# Editing a nanobody against ribosomal silencing factor RsfS

A loop phenylalanine, flanked in sequence by a serine and a threonine, is the most distinctive residue of the site examined here on gammaproteobacterial RsfS. The binder was a 116-residue nanobody, numbered sequentially along its chain. All structures and outcomes came from prediction, so effects on binding are plausible guesses rather than measurements.

Target sequence: MTKLLTAAELKDLALASIEELKAQDITVLDVRGKASFTDFMIVASGTSDRHLKAMSNQIHIDAKAAGNPPLSTEGEDTRNWILVDLGDVIVHLMRPEVREMYEIEKLWRIGGNMRTSNHSA

Starting nanobody: EVQLVESGGGLVQAGGSLGLSCSASGLPFDHNIMGWYRQAPGKQREFVARINSAGGTKYADTVKGRFTISRDNAKNTVYLQMNSLKPEDTAVYYCSSWDPLGIEYWGQGTLVTVSS

Here is the predicted structure of the unmutated complex.
Amino acid sequence: MTKLLTAAELKDLALASIEELKAQDITVLDVRGKASFTDFMIVASGTSDRHLKAMSNQIHIDAKAAGNPPLSTEGEDTRNWILVDLGDVIVHLMRPEVREMYEIEKLWRIGGNMRTSNHSA
Amino acid sequence: EVQLVESGGGLVQAGGSLGLSCSASGLPFDHNIMGWYRQAPGKQREFVARINSAGGTKYADTVKGRFTISRDNAKNTVYLQMNSLKPEDTAVYYCSSWDPLGIEYWGQGTLVTVSS
């Protein structure tokens, strides 16, 4: 095996890894031509900190076996949010409450200053 | 309010070095991907470098080996060290941030002029 996977193949590999472990609410963002930071972003939820870690480990195993070991993985302080950076693909694994909070903040940013809830940092 | 403020731009001779910094506030810096782009007069904005929350980096081929991106999460700051500068590196350099939900934030830019 070599590191000759295309960005799309790498995206499919990462998807297969987390689907095998029953990741929830998977969203794939094709960002080719937009931000240029990466080609695809995957956002998925897990039911527990252990579930997030298991999915991260599976991506690590599968990506390494395919010749594309991750550039980096998981923030040390965020057991409820793990990032796996595969270069052409970035995967975010989140607890549902963290994901919901970011989606709510996105709506407030787009809609201007109309919030009645507290910021959460 | 989200703010990205670049500094460190200026005039430098070809072959010289310059360090840029970008101070971030009002965003979840620890989880965002931070990056640098540049735009020369009459050209489209182009990718320079990015660094993820865990320190993994990616560079444009045109700057690889000459530029180094780094971050200091305690200071909410990202840096771009530019060495072996060429006149074609002349541009306005923009700090950017991309959160995991695809929200993009941009600074106002800092001008770097490389003279021969």

The starting nanobody, which had no reliably modelled position on the target, was the first baseline. Each design edited the baseline and replaced it only by outperforming it.

## N52H/T57L

The CDR2 edits N52H/T57L underperformed the baseline in silico. Neither nanobody settled into a dependable pose, so contacts could not explain the difference.

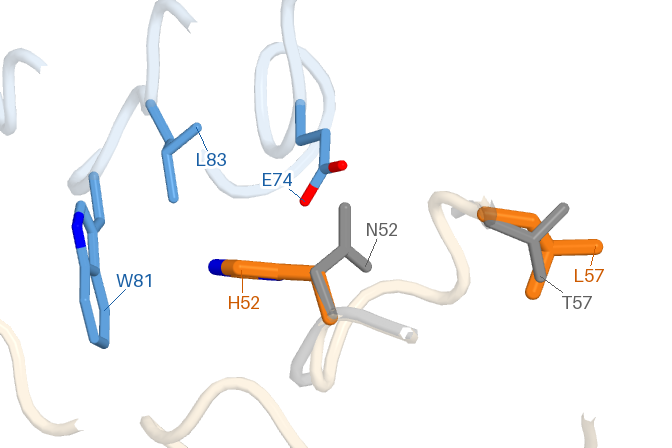
N52H/T57L near target E74, W81 and L83, with the old binder overlaid on the new pose, old side chains gray, new ones orange and target residues blue. The close-ups each come from a single predicted structure, whose polar contacts are dashed; only those that persist from model to model count as bonds in the text.

## M34L/G102L/I103G

M34L in CDR1 with G102L/I103G in CDR3 greatly outperformed the start in silico and became the baseline. A defined pose emerged, in which binder L34 grazed target F37, binder L102 grazed target L107, and binder G103 lay lightly against target L107 and W108. Such faint contacts hardly explained the gain. Moving the glycine may have reshaped CDR3, but no edit was isolated.

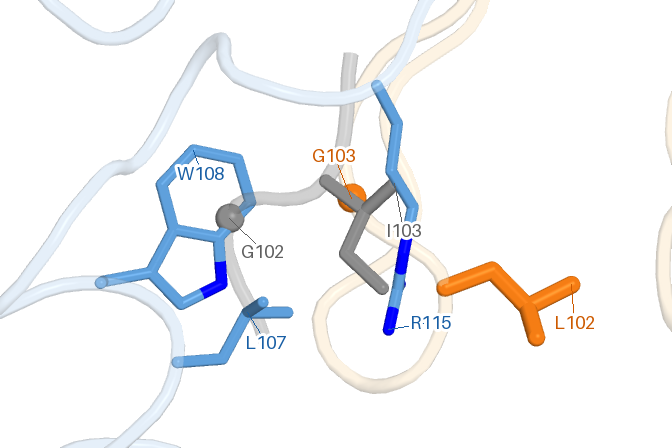
G102L/I103G near target L107, W108 and R115, with the old binder overlaid on the new pose.

## D99T/L101K/Y105H

In CDR3, D99T/L101K/Y105H underperformed. Binder L101 had packed against target W81 and Y102, whereas lysine kept only Y102. Binder position 99 lost a faint contact with target W108, and position 105 lost its packing on target S117. Binder Y37, F47 and S96 also came off target F37, suggesting a wider loosening.

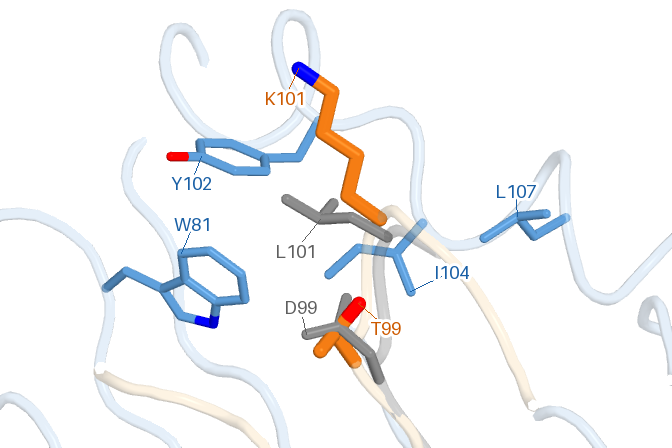
D99T/L101K near target W81, Y102, I104 and L107.

## G35R

G35R, in CDR1, fell far below the baseline in silico. The glycine had just brushed target F37, and with arginine no reliable pose remained. A long, charged side chain probably crowded the space that the target's ring occupied.

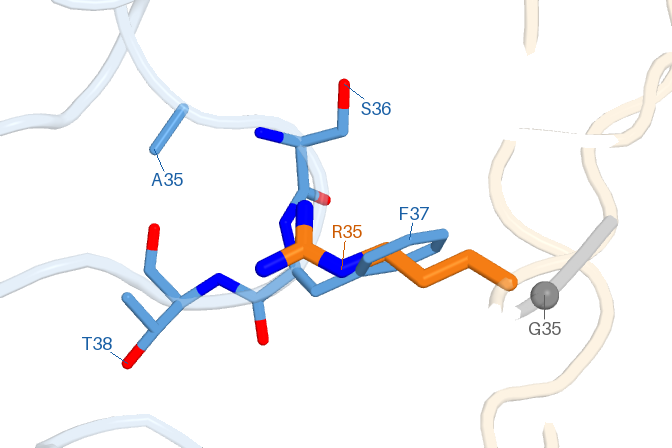
G35R overlaid on the earlier pose, near target A35, S36, F37 and T38.

## D30I/H31F

The CDR1 pair D30I/H31F outperformed the baseline and was carried forward. Binder I30 gave up the aspartate's marginal contact with target E74. Binder F31 lost the histidine's backbone hydrogen bond to E74, but kept its packing on target E74, W81 and L83 and added G75. Binder W98 also gained packing on target L83. A less polar ring and the removal of an acid near E74 could each have helped.

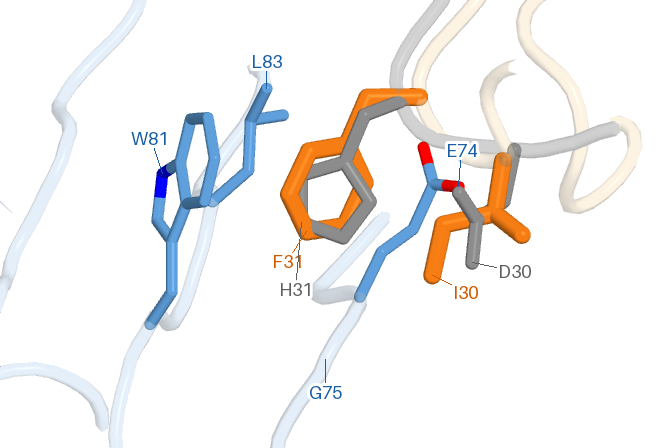
D30I/H31F near target E74, G75, W81 and L83.

## R50Y/K58G/G103L

R50Y/K58G in CDR2, combined with G103L, underperformed severely and left the pose uncertain. Binder R50 had packed on target F37, hydrogen-bonded to the backbone of F37 and G87, and formed a salt bridge with D85. Binder K58 had paired with target D88. Losing both positive charges opposite these acids was a likely cost, although leucine at 103 may have contributed.

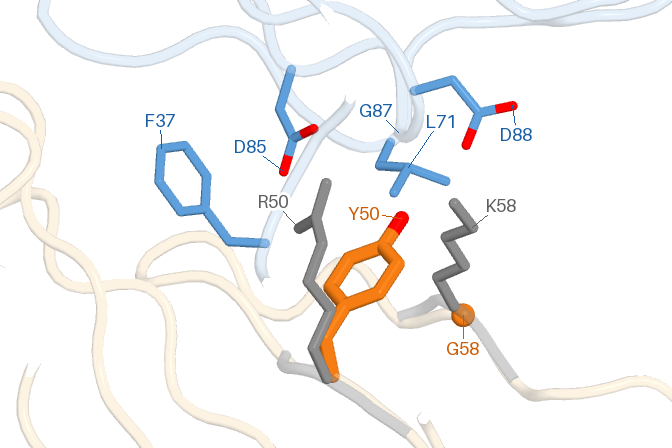
R50Y/K58G overlaid on the earlier pose, near target F37, D85, G87 and D88.

## G103P/E104V

A large drop in silico followed the CDR3 edits G103P/E104V, and the pose became unreliable. Binder E104 had packed on target A35, S36 and M114, hydrogen-bonded to the side chain and backbone of S36, and made backbone bonds with N113 and R115. Valine cannot form side-chain hydrogen bonds, and proline restricts the backbone, so either edit could have been responsible.

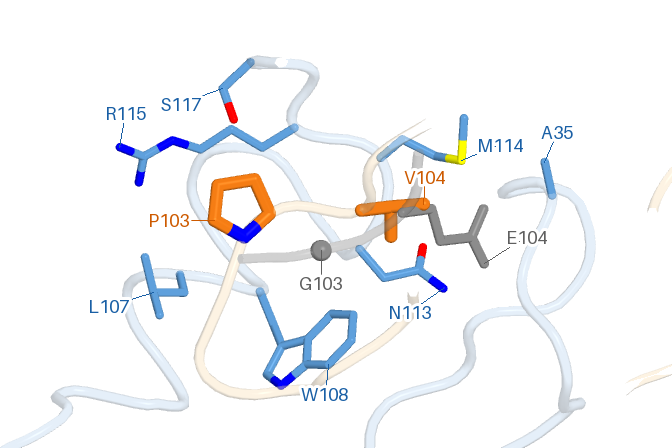
G103P/E104V near target A35, L107, W108, N113, M114 and R115.

## G103D

On its own, G103D also heavily underperformed. The glycine had lightly touched target L107, W108 and N113, while aspartate only grazed R115, and binder W98 lost its packing on target L83. Since the glycine's own contacts were weak, its value probably lay in its small size or backbone freedom.

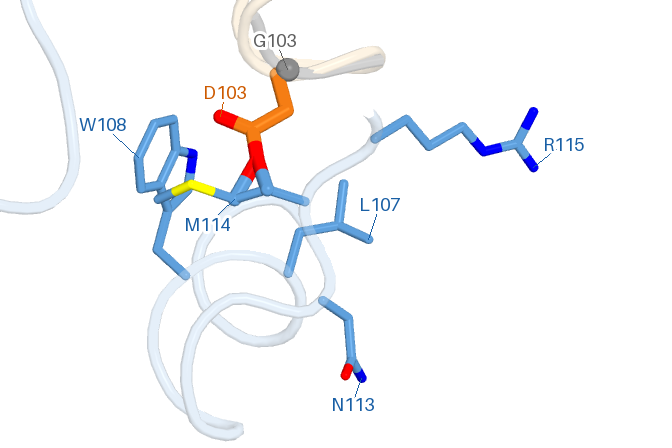
G103D near target L107, W108, N113 and R115.

## I30T/R50F/S53N

I30T in CDR1 with R50F/S53N in CDR2 underperformed by a wide margin, without a dependable pose. Binder I30 had held no stable contact, but S53 had hydrogen-bonded to target E74. Phenylalanine at 50 could supply neither the arginine's salt bridge to target D85 nor its bonds to the target backbone, a plausible but unisolated cause.

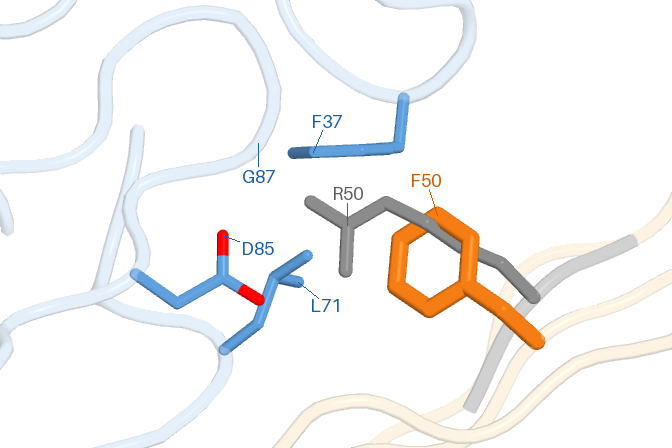
R50F near target F37, L71, D85 and G87.

## R50K/L101F

The baseline far outperformed R50K/L101F, for which no pose was secure. Lysine kept the charge at binder position 50 but lacked arginine's flat, branched group, which can donate hydrogen bonds in several directions. Alternatively, phenylalanine may have fitted poorly where binder L101 had packed on target W81 and Y102.

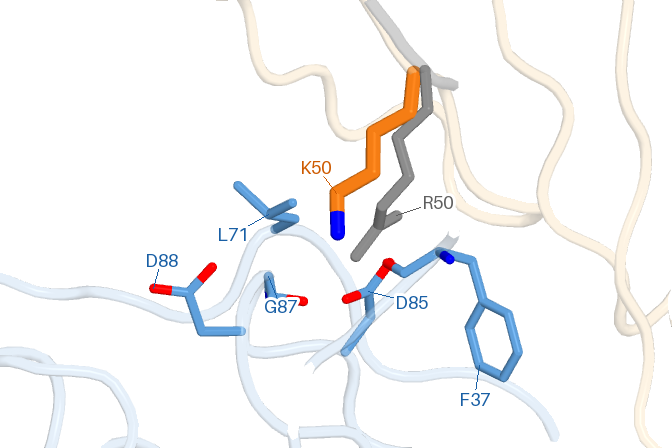
R50K overlaid on the earlier pose, near target F37, L71, D85, G87 and D88.

## S53R

S53R, in CDR2, outperformed the baseline in silico and replaced it. The serine's hydrogen bond to target E74 gave way to a glancing contact, and binder E104 lost packing on target S36. These changes did not explain the gain. Longer-range attraction to the acidic E74 was possible, though no salt bridge appeared.

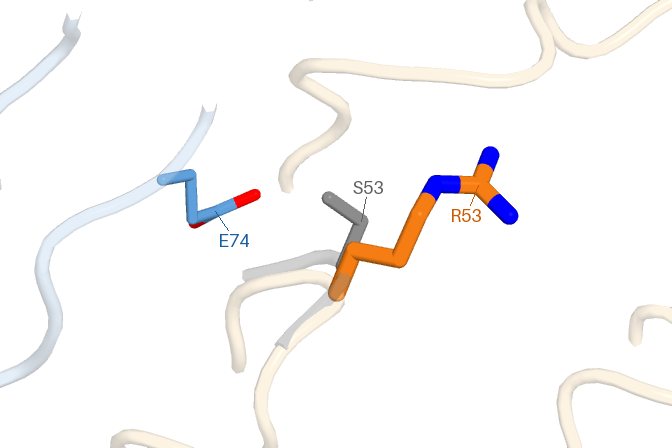
S53R near target E74.

## E104Y

With E104Y in CDR3, the design underperformed sharply and lost its defined pose. The glutamate had hydrogen-bonded to the side chain and backbone of target S36 and packed on F37. Like valine earlier, tyrosine lacked a carboxylate, suggesting that this part of the target loop favored a good hydrogen-bond acceptor over hydrophobic bulk.

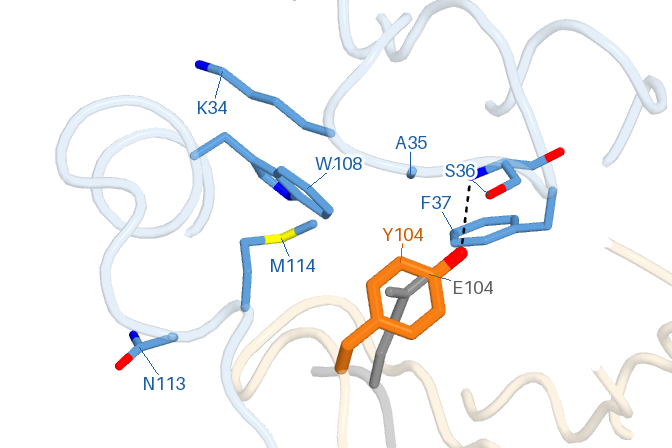
E104Y near target A35, S36, F37 and W108.

## F31Q

The CDR1 edit F31Q greatly underperformed. Phenylalanine had covered target E74, G75, W81 and L83, whereas glutamine only skimmed E74 and L83. Binder I33, Y37 and S96 gained packing on target F37 as binder E104 lost it, but this did not compensate. Histidine had also packed well at 31, so the patch seemed to favor a flat ring.

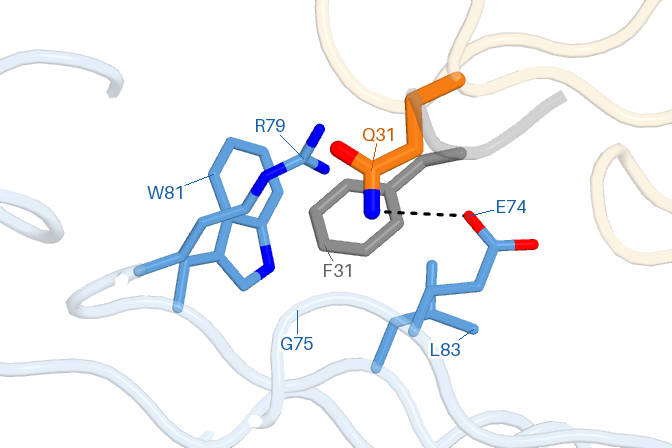
F31Q near target E74, G75, W81 and L83.

## P28S

P28S, also in CDR1, outperformed the baseline and was kept. Neither residue made a lasting target contact. Elsewhere, binder I33, Y37 and F47 gained packing on target F37, while binder E104 lost it. The effect was presumably indirect, perhaps through a CDR1 backbone freed from proline.

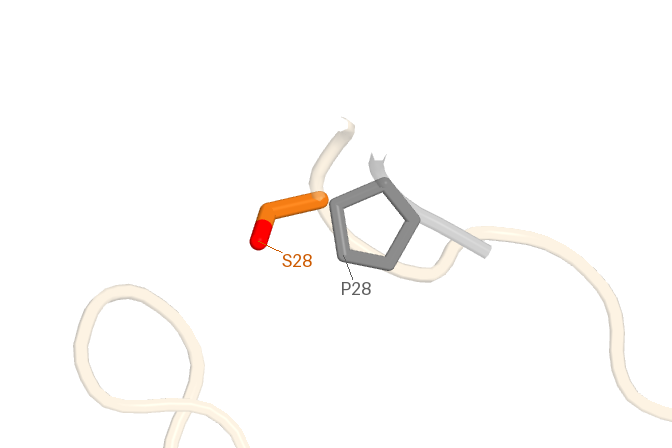
P28S, with no target residue close enough to be drawn.

## W98N

In silico, W98N in CDR3 fell well short of the baseline. The tryptophan had spanned target F37, L83, I90 and W108, but asparagine reached only F37. Binder Y37 gained a hydrogen bond to target S36, yet it, F47 and S96 all lost packing on target F37. The small polar residue probably left this broad hydrophobic surface unfilled.

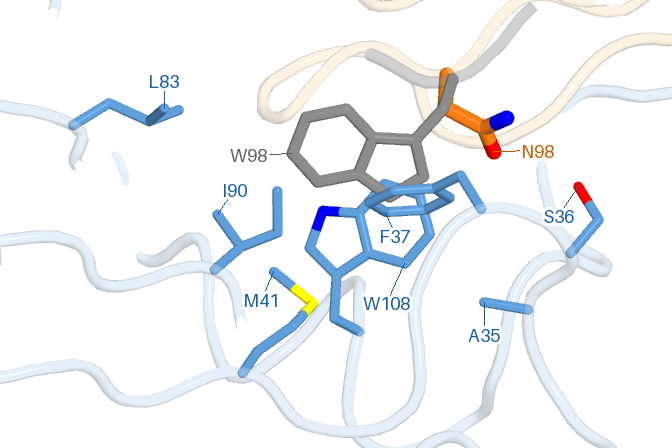
W98N near target F37, M41, L83, I90 and W108.

## T57A

T57A, in CDR2, roughly matched the baseline and was not retained. Threonine and alanine both made only marginal contact with target L71, consistent with a peripheral position.

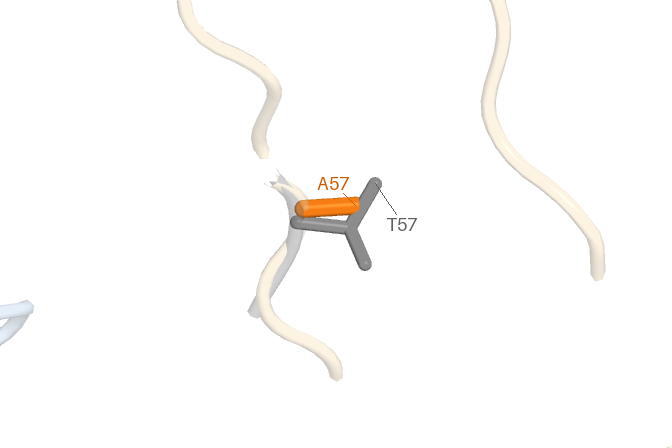
T57A, with no target residue close enough to be drawn.

## W98V/L102F/G103H

The CDR3 combination W98V/L102F/G103H underperformed drastically, leaving no trustworthy pose. It shrank the binder's tryptophan over target F37, L83, I90 and W108, and enlarged both residues that had lightly touched target L107. The outcome agreed with the single edits at 98 and 103, while the effect of L102F remained unknown.

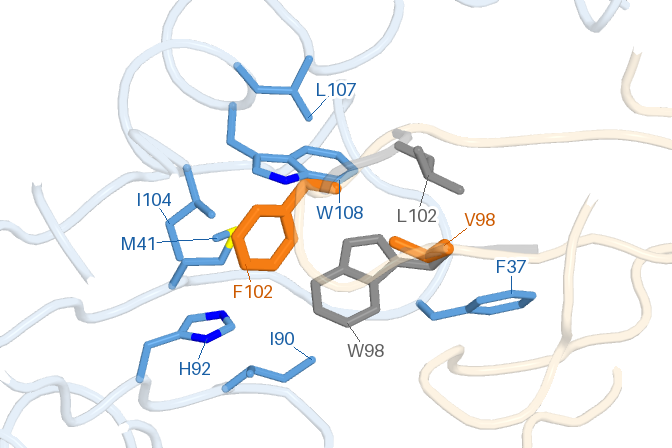
W98V/L102F overlaid on the earlier pose, near target F37, I90, L107 and W108.

## Final design and target preferences

The best design carried P28S/D30I/H31F/M34L/S53R/G102L/I103G. It far outperformed the start in silico and had a confidently predicted interface.

Final nanobody: EVQLVESGGGLVQAGGSLGLSCSASGLSFIFNILGWYRQAPGKQREFVARINRAGGTKYADTVKGRFTISRDNAKNTVYLQMNSLKPEDTAVYYCSSWDPLLGEYWGQGTLVTVSS

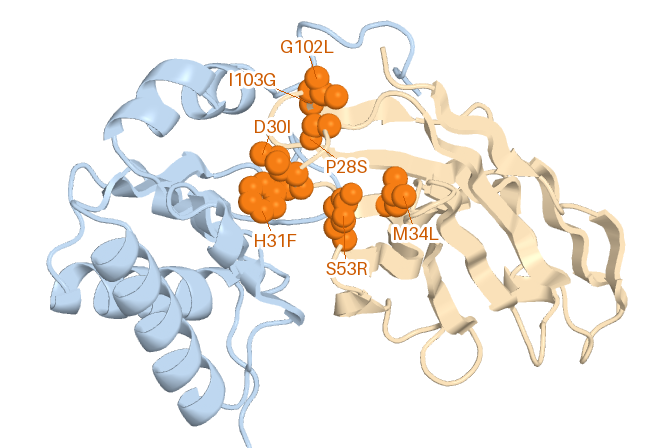
The final complex, with the target pale blue, the binder pale orange and side chains that differ from the start as orange spheres.

The predictions favored enclosing target F37, here with binder I33, Y37, F47, R50, S96 and W98. They favored a large aromatic at binder 98, reaching target L83, I90 and W108, and a ring at binder 31 over target E74, G75, W81 and L83. Binder I30, P100 and L101 added nonpolar packing on target W81.

Around this core, the models favored glutamate at binder 104 for hydrogen bonding to target S36. Binder R50 and K58 met target D85 and D88 with opposite charges, though neither was edited alone, and binder N52 hydrogen-bonded to target S72 and D85. Serine at binder 28 and arginine at 53 were preferred for reasons less clear.

The predictions argued against replacing the glycines at binder 35 and 103 with larger or charged residues, putting polar amides at 31 or 98, and removing the carboxylate at 104. Every design that replaced binder R50 also underperformed, even when the charge was kept.